A phenylalanine sits on a strand of our target, beside a helix lined with greasy side chains, and three residues of our nanobody's CDR3 loop gather around it. The target is a PqqD family protein from unclassified Acidobacteriota, possibly just one domain of it. The structures and binding outcomes you will meet here all come from computation, and none has been measured.

Here is the target: MNVSGVAFLVSQPDGKATLEVAGRPVFELNPVAALIWENLAVGLPTPEIIAQLARRYNIPEERAASDVTNFIKLLTQYLLLIDDAQLTPG

And here is the starting nanobody: QVQLQESGGGLVQAGDSLRLSCAASGRTSSIDSMGWFRQAPGKEREFVAGINRSGTSTHYADFVKGRFTISRDNVKNTVYLQMNSLKPEDTAVYYCAAYPEIPYMRPLDEADYWGQGTQVTVSS

Co-folded model of the target and the binder:
């Protein structure tokens, strides 16, 4: 899976971020979501994202996995996630 | 719940400044981010500026950056928009928006609370 190339993350000093589309702020992300987005955008596998999130916030991996799963559902809902199967038609 | 009341709009000339205020009342402790939108007749409502809970992080639409400043007074539960160097194309109804803390992400144009708007008219 991969994030859509039409949205760009703009980080803020408090750890939050804004997703801009066509130069316009469209979404606001909390710090957990911003970190997950950045890792998805560079192509990290989900288990690595979960491990990094758990380490960064000193939380159990089960909690981090729930955060990653919940955020991915929102990205799907807003059409910000691209299925890898769509990128390789064969 | 939360009620938002804008004030400070009016008729001014190009080059003038205005300061908009938005007072929040009700369950104001539930408010996280706040912001300003505007809508000119026949156009879609567009984001102008946003500010986090503490007032330490701000962001602006590209077309207003440098001329407008958003700020926040959490003792008064009020957000402000200082608008300098106003142009006729800034003519619009300006709306205050408030967002409760929501996990992960939210669309900026889907705020939980909106004010009724204040008219800003800039004549040449």
């Amino acid at each position: 899976m991969n994030v859509s190339g039409v949205a760009f993350l703009v980080s803020q000093p408090d750890g939050k971020a804004t997703l801009e589309v066509a130069g316009r702020p469209v979404f606001e992300l909390n710090p957990v979501a911003a970190l997950i987005w950045e890792n998805l955008a560079v192509g990290l596998p989900t288990p690595e994202i979960i491990a990094q999130l758990a380490r960064r916030y000193n939380i159990p991996e089960e909690r981090a996995a729930s955060d990653v799963t919940n955020f991915i559902k929102l990205l799907t809902q807003y059409l910000l996630l691209i299925d890898d199967a769509q990128l390789t038609p064969g | 719940q939360v009620q938002l009341q804008e004030s400070g709009g009016g008729l001014v000339q190009a080059g003038d400044s205005l300061r908009l205020s938005c007072a929040a009342s009700g369950r104001t402790s539930s408010i996280d981010s706040m912001g300003w939108f505007r809508q000119a007749p026949g156009k879609e409502r567009e984001f102008v500026a946003g500010i986090n809970r503490s007032g330490t992080s701000t962001h602006y639409a590209d077309f207003v950056k440098g001329r407008f400043t958003i700020s926040r007074d959490n003792v008064k539960n009020t957000v402000y928009l200082q608008m300098n160097s106003l142009k006729p194309e800034d003519t619009a109804v300006y709306y205050c928006a408030a967002y409760p803390e929501i996990p992960y992400m939210r669309p900026l144009d889907e705020a939980d609370y909106w004010g009724q708007g204040t008219q800003v008219t800039v004549s040449s």

We number straight along each chain, without an antibody numbering scheme. That phenylalanine is the target's Phe27, and the nanobody's CDR3 runs alongside its strand, while CDR2 faces the target's Gln12 and Asp14. Every replacement is in the binder, and the partners I name for it belong to the target. Each trial is compared with the baseline, the best design so far.

We begin with asparagine 52 to lysine, tyrosine 104 to valine and arginine 106 to lysine. Asn52 hydrogen-bonds to Asp14, and Arg106 pairs backbones with Glu28. Tyr104 pairs backbones with Asn30, hydrogen-bonds to Asp67 and Asn70, and lies against Phe71 and Leu74. The variant comes out far behind in the prediction. It has no reliable pose, so we cannot divide the blame.

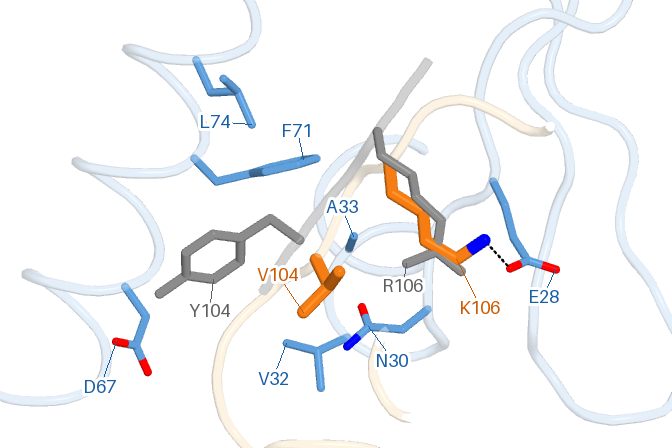
Tyrosine 104 to valine and arginine 106 to lysine near the target's Glu28, Asn30 and Phe71, with old side chains gray, new ones orange and target residues blue. Here and below, any dashes link polar atoms that lie close in one sampled model; some don't hold up in repeat predictions, and the text doesn't count them.

Now take asparagine 52 to tyrosine and tyrosine 104 to glutamate, where the old partners include Asp14 and Asp67 respectively. This is a much poorer predicted binder, with no settled pose. Glutamate would bring a negative charge toward Asp67, a plausible source of repulsion.

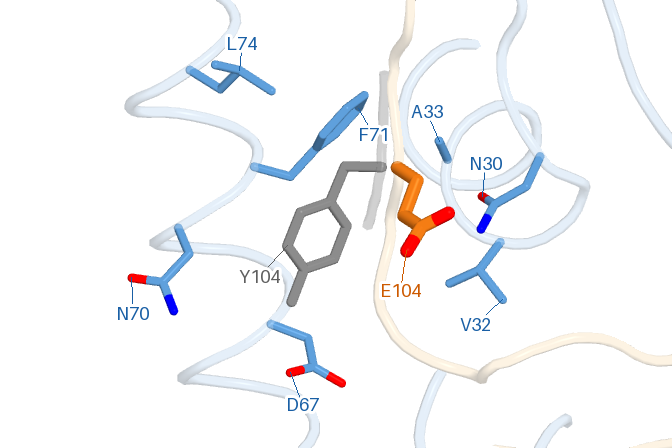
Tyrosine 104 to glutamate, with the target's Asp67, Asn70 and Phe71.

Next come methionine 105 to glutamine and leucine 108 to isoleucine. Met105 nestles among Phe27, Leu29, Phe71, Leu74, Leu75 and Tyr78; Leu108 covers Pro25 through Phe27 and pairs backbones with Val26. The prediction puts the pair far behind and cannot place the binder confidently. Burying a polar amide in such an oily pocket is probably costly.

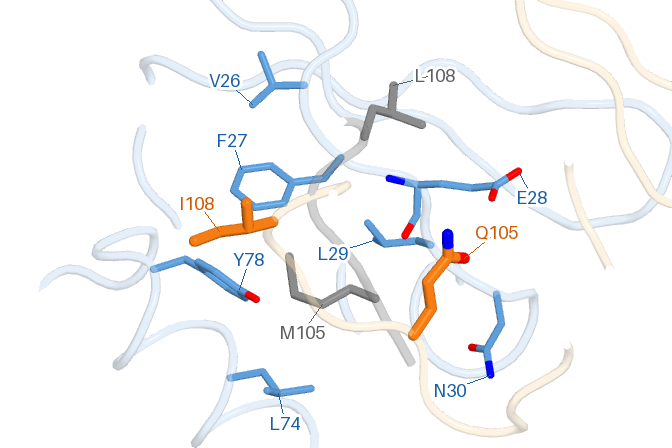
Methionine 105 to glutamine and leucine 108 to isoleucine, overlaid on the baseline pose by the target's Phe27 and Leu29.

Serine 33 to alanine and arginine 106 to histidine both concern Glu28, which hydrogen-bonds to the serine and to the arginine's backbone. The result is a poorer predicted binder. Its pose is uncertain, but losing both a hydroxyl and a positive charge near that acid could matter.

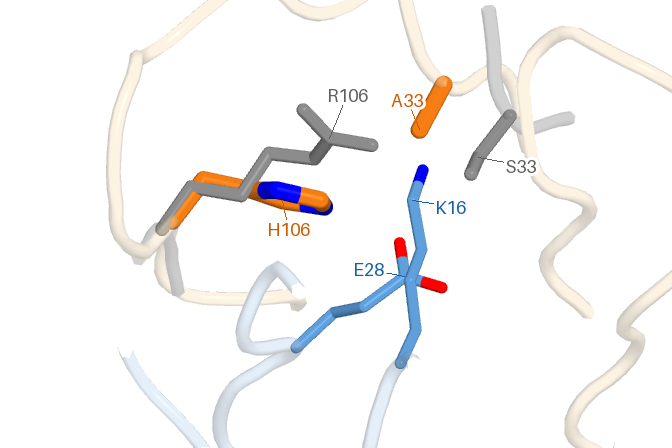
Arginine 106 to histidine and serine 33 to alanine, with the target's Lys16 and Glu28.

Consider asparagine 52 to serine, at the Asp14 contact, with methionine 105 to isoleucine, in the oily pocket. This comes out ahead in the prediction and becomes the baseline. Ser52 keeps the hydrogen bond, and the binder's Ser57 switches its own from Gln12 to Asp14. Ile105 retains the pocket contacts except Leu75, while the binder's Tyr104 loses its bond to Asn70. Stiffer, branched isoleucine may suit the pocket, though either replacement could be responsible.

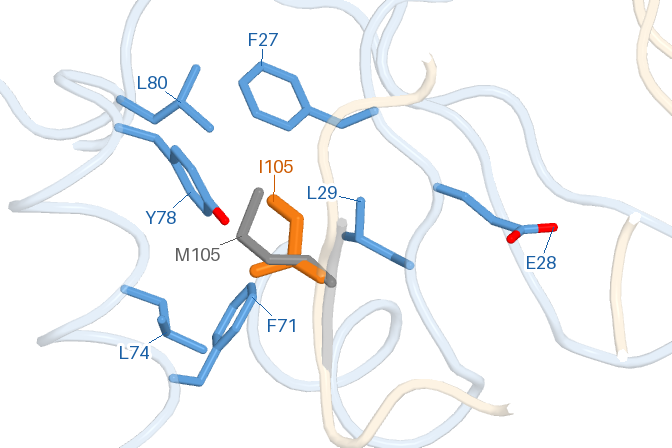
Methionine 105 to isoleucine, among the target's Phe27, Leu29, Phe71 and Tyr78.

We move to serine 33 to threonine, isoleucine 102 to glycine and isoleucine 105 to methionine. The old residues respectively bond to Glu28, graze Asn30 and occupy the pocket. In the prediction, this falls far behind, without a dependable pose. Methionine fits the starting complex, so the other two deserve suspicion; glycine might loosen the loop.

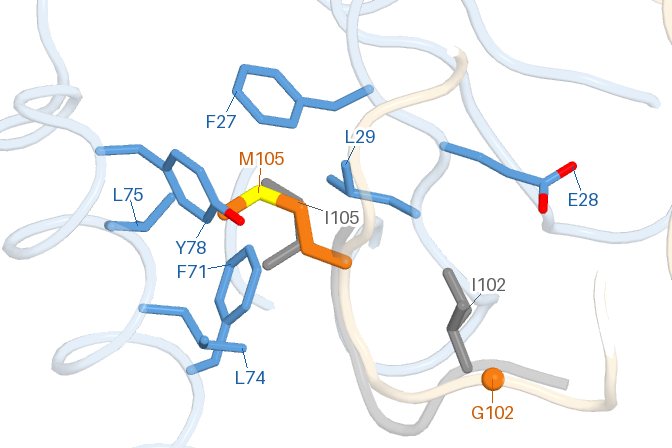
Isoleucine 105 to methionine and isoleucine 102 to glycine, near the target's Phe27, Leu29 and Leu75.

Then we have histidine 59 to glycine and tyrosine 104 to asparagine. His59 rests on Thr18 and Pro25, and Tyr104 on the helix around Phe71. We get a far poorer predicted binder that finds no convincing pose. Removing both rings presumably sacrifices packing at two separate places.

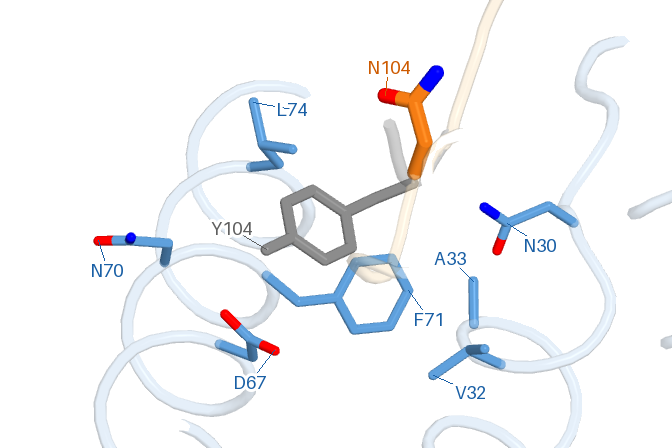
Tyrosine 104 to asparagine, beside the target's Asp67, Phe71 and Leu74.

What about isoleucine 105 to phenylalanine, in the pocket, with arginine 106 to leucine, opposite Glu28? Together they land far behind in the prediction, and their placement is unresolved. The ring may be too bulky for the pocket, and leucine offers the acid no charge.

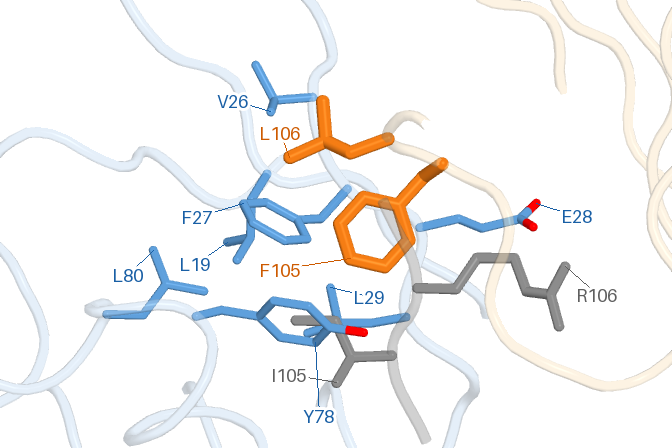
Isoleucine 105 to phenylalanine and arginine 106 to leucine, overlaid on the baseline pose near the target's Phe27 and Glu28.

The next trial combines isoleucine 102 to glycine with tyrosine 104 to phenylalanine. Ile102 only brushes Asn30, while Tyr104 hydrogen-bonds to Asp67. The combination is a much poorer predicted binder. Phe104 keeps its backbone pairing and packs against Val32, Ala33, Asp67, Phe71 and Leu74, but has no hydroxyl for the Asp67 bond. That loss is a likely cost, as is glycine's flexibility.

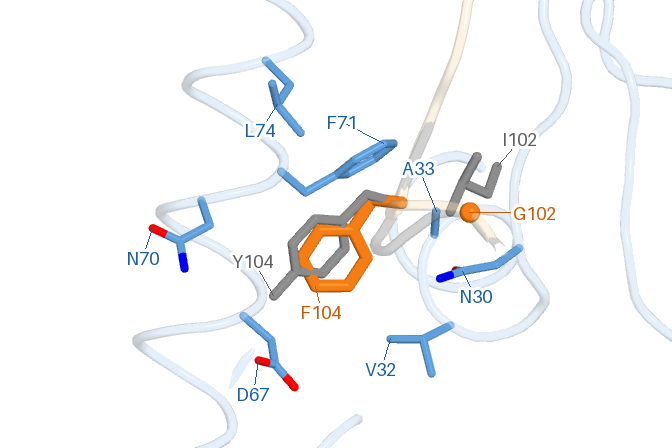
Tyrosine 104 to phenylalanine and isoleucine 102 to glycine, with the target's Asn30, Ala33 and Asp67.

Now try serine 54 to threonine, isoleucine 102 to leucine and proline 103 to aspartate. The serine scarcely reaches Asp14, and the other two skim Asn30. This trio comes out far ahead in the prediction, and we carry all three forward. Leu102 lies across Glu28, Leu29 and Asn30, whereas Thr54 has no lasting contact and Asp103 only grazes Asn30 and Leu74. The binder's framework Glu46 also gains a salt bridge with Arg24. Leucine, branching farther from the backbone, seems to reach the strand better, although its contribution is not isolated.

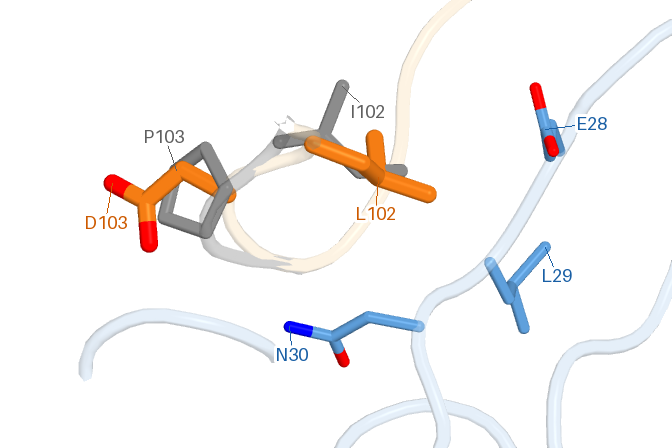
Isoleucine 102 to leucine and proline 103 to aspartate, along the target's Glu28, Leu29 and Asn30.

From there we test aspartate 32 to glutamate and leucine 102 to valine. Asp32 forms a salt bridge with Lys16, and Leu102 spans Glu28 through Asn30. The prediction places this behind the baseline. Glu32 preserves the bridge, but Val102 misses Leu29, which suggests that reach matters at 102.

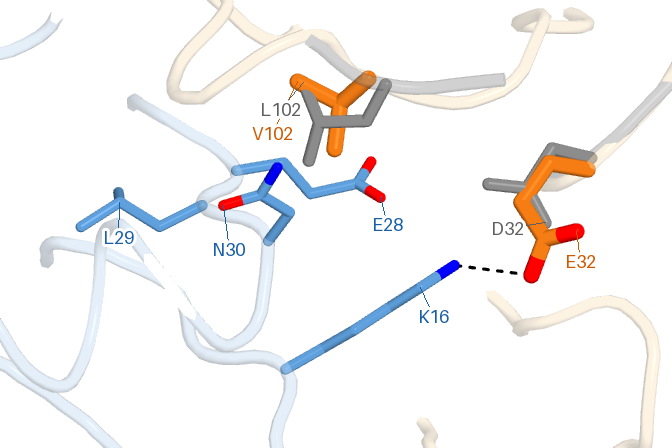
Leucine 102 to valine and aspartate 32 to glutamate, with the target's Lys16 and Leu29.

In CDR2, we make serine 52 to glycine and serine 57 to valine. Ser52 by now hardly touches Asp14, while Ser57 hydrogen-bonds to it and leans on Gln12. This gives a far poorer predicted binder. Gly52 makes no steady contact, Val57 touches both partners without hydrogen bonding, and the framework bridge to Arg24 disappears. Leaving Asp14 without a donor here is a likely penalty.

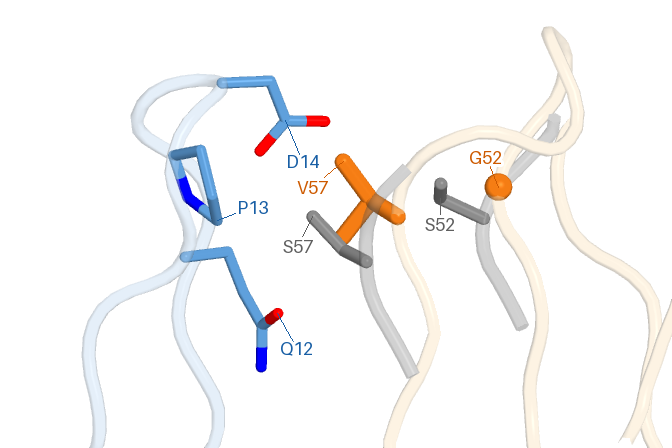
Serine 57 to valine and serine 52 to glycine, facing the target's Gln12, Pro13 and Asp14.

Take serine 57 to asparagine, at Gln12 and Asp14, with isoleucine 105 to methionine, in the pocket. The variant ends up far behind in the prediction. Yet Asn57 keeps the serine's contacts, and Met105 even adds Leu75. The binder's Tyr104 loses Ala33 and Phe71, and its Asp62 loses a backbone bond to Gly23, so the cost may lie in displaced neighbors.

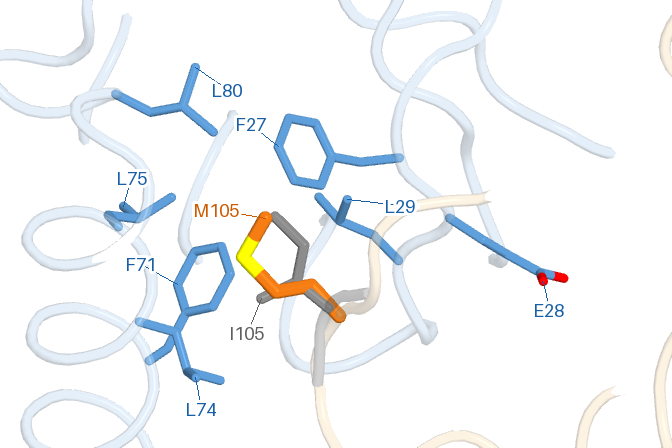
Isoleucine 105 to methionine, with the target's Phe27, Phe71 and Leu75.

Here are serine 57 to lysine, leucine 102 to arginine and proline 107 to leucine. Ser57 bonds to Asp14, Leu102 covers the strand, and Pro107 sits against Phe27 and Tyr78. They make a much poorer predicted binder, with no trustworthy pose. Adding positive charges near the target's acids apparently cannot offset whatever fit is lost.

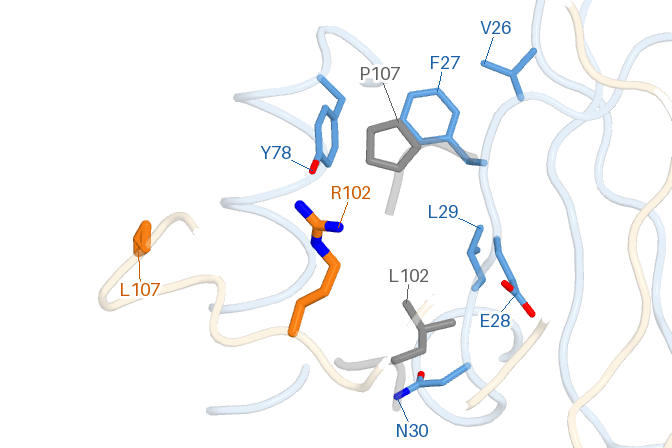
Leucine 102 to arginine and proline 107 to leucine, overlaid on the baseline pose by the target's Phe27, Glu28 and Tyr78.

We turn to histidine 59 to asparagine and arginine 106 to tyrosine. His59 rests on Thr18 and Pro25, and Arg106 now has a salt bridge with Glu28 besides its backbone pairing. Predicted binding comes out far behind, and the pose is undetermined. Tyrosine cannot supply that bridge, which may be part of the reason.

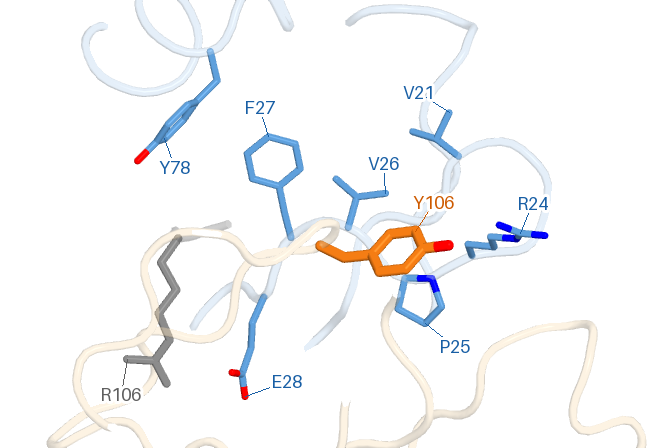
Arginine 106 to tyrosine, overlaid on the baseline pose near the target's Val26, Phe27 and Glu28.

Now consider serine 52 to asparagine and proline 100 to arginine. The serine just brushes Asp14, and the proline has no steady partner. This is a better predicted binder, so both enter the baseline. The restored Asn52 packs and hydrogen-bonds against Asp14, and the binder's Ser57 returns its bond to Gln12. Giving each a partner may help. Arg100 makes no stable contact, so any effect it has is unexplained by contacts.

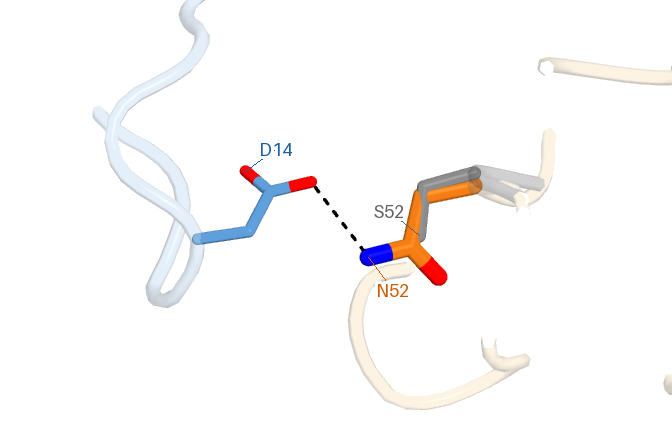
Serine 52 to asparagine, beside the target's Asp14.

Next are threonine 56 to serine, tyrosine 104 to tryptophan and arginine 106 to proline. Thr56 grazes Pro13, Tyr104 bonds to Asp67, and Arg106 holds Glu28. The prediction leaves this far behind, with no clear pose. Proline lacks both the charge and the backbone NH, and tryptophan may crowd the helix.

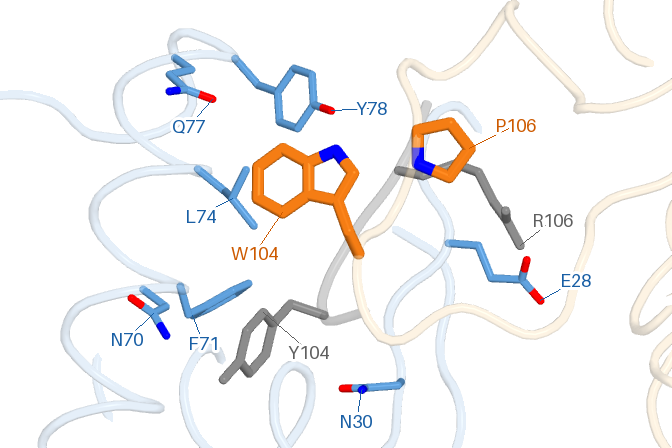
Tyrosine 104 to tryptophan and arginine 106 to proline, overlaid on the baseline pose near the target's Glu28, Phe71 and Leu74.

Tyrosine 104 to valine and arginine 106 to isoleucine change the residues bonded to Asp67 and Glu28. The outcome is a far poorer predicted binder that cannot be placed reliably. Neither new side chain can engage an acid, probably a double loss.

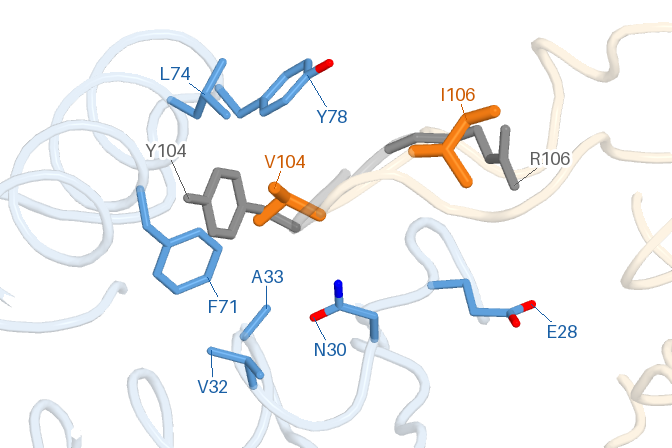
Tyrosine 104 to valine and arginine 106 to isoleucine, with the target's Glu28, Phe71 and Leu74.

Then come aspartate 103 to glutamine, tyrosine 104 to valine and proline 107 to methionine. Asp103 skims Asn30 and Leu74, Tyr104 spans Asp67 to Leu74, and Pro107 touches Phe27 and Tyr78. This comes out behind in the prediction. Gln103 gains a hydrogen bond to Asn30 involving the backbone, and Met107 keeps the proline's partners. Val104 retains Asn30, Phe71 and Leu74 but gives up Asp67 and Asn70, and the binder's Ser33 loses Glu28. Those losses plausibly outweigh the gain.

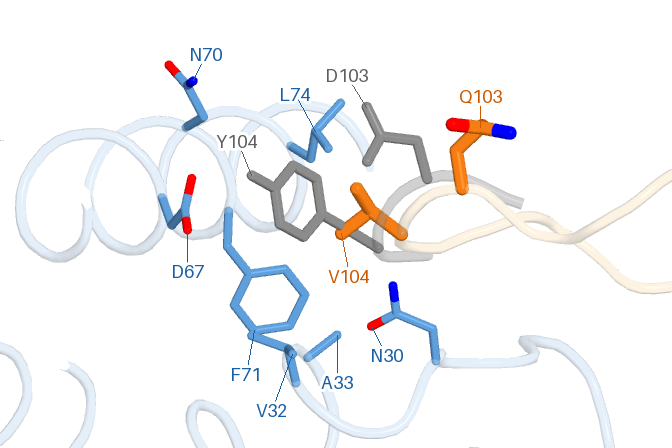
Tyrosine 104 to valine and aspartate 103 to glutamine, near the target's Asn30, Asp67 and Phe71.

Our best design therefore differs from the start by Thr54, Arg100, Leu102, Asp103 and Ile105. It is a far better predicted binder than the starting nanobody, with a confidently modelled interface.

Here is its sequence: QVQLQESGGGLVQAGDSLRLSCAASGRTSSIDSMGWFRQAPGKEREFVAGINRTGTSTHYADFVKGRFTISRDNVKNTVYLQMNSLKPEDTAVYYCAAYRELDYIRPLDEADYWGQGTQVTVSS

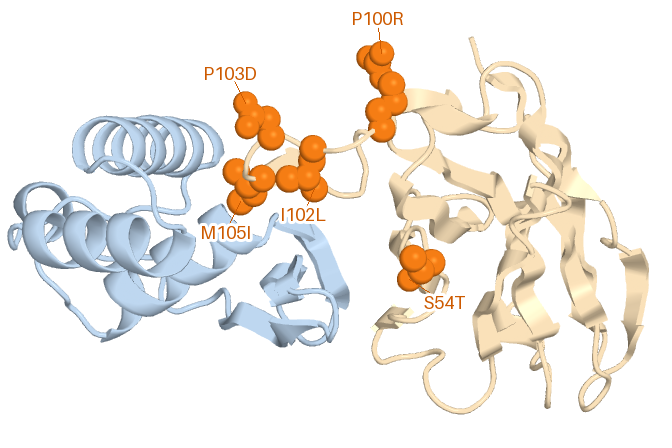
The final complex, with the target pale blue, the binder pale orange and the side chains that differ from the start as orange spheres.

So what does this target want? The predictions favor a CDR3 that pairs its backbone with the target's Val26, Glu28 and Asn30, through binder positions 108, 106 and 104. They favor tyrosine at 104, to cover the helix and bond to Asp67; isoleucine at 105, for the oily pocket; and arginine at 106, to bridge to Glu28. Leucine at 102 reaches Leu29, while the binder's Pro107 and Leu108 enclose Phe27.

Around that core, they favor small polar donors on the binder: Asn52 for Asp14, Ser57 for Gln12 and Ser33 for Glu28. The binder's Asp32 and Glu46 answer the target's Lys16 and Arg24, and its His59 rests on Thr18 and Pro25.

They disfavor replacing the binder's Tyr104 or Arg106, putting a polar or aromatic residue at 105, shortening 102 and stripping donors from CDR2. Because every trial changes several residues together, treat these as patterns across predictions, with no single position tested alone.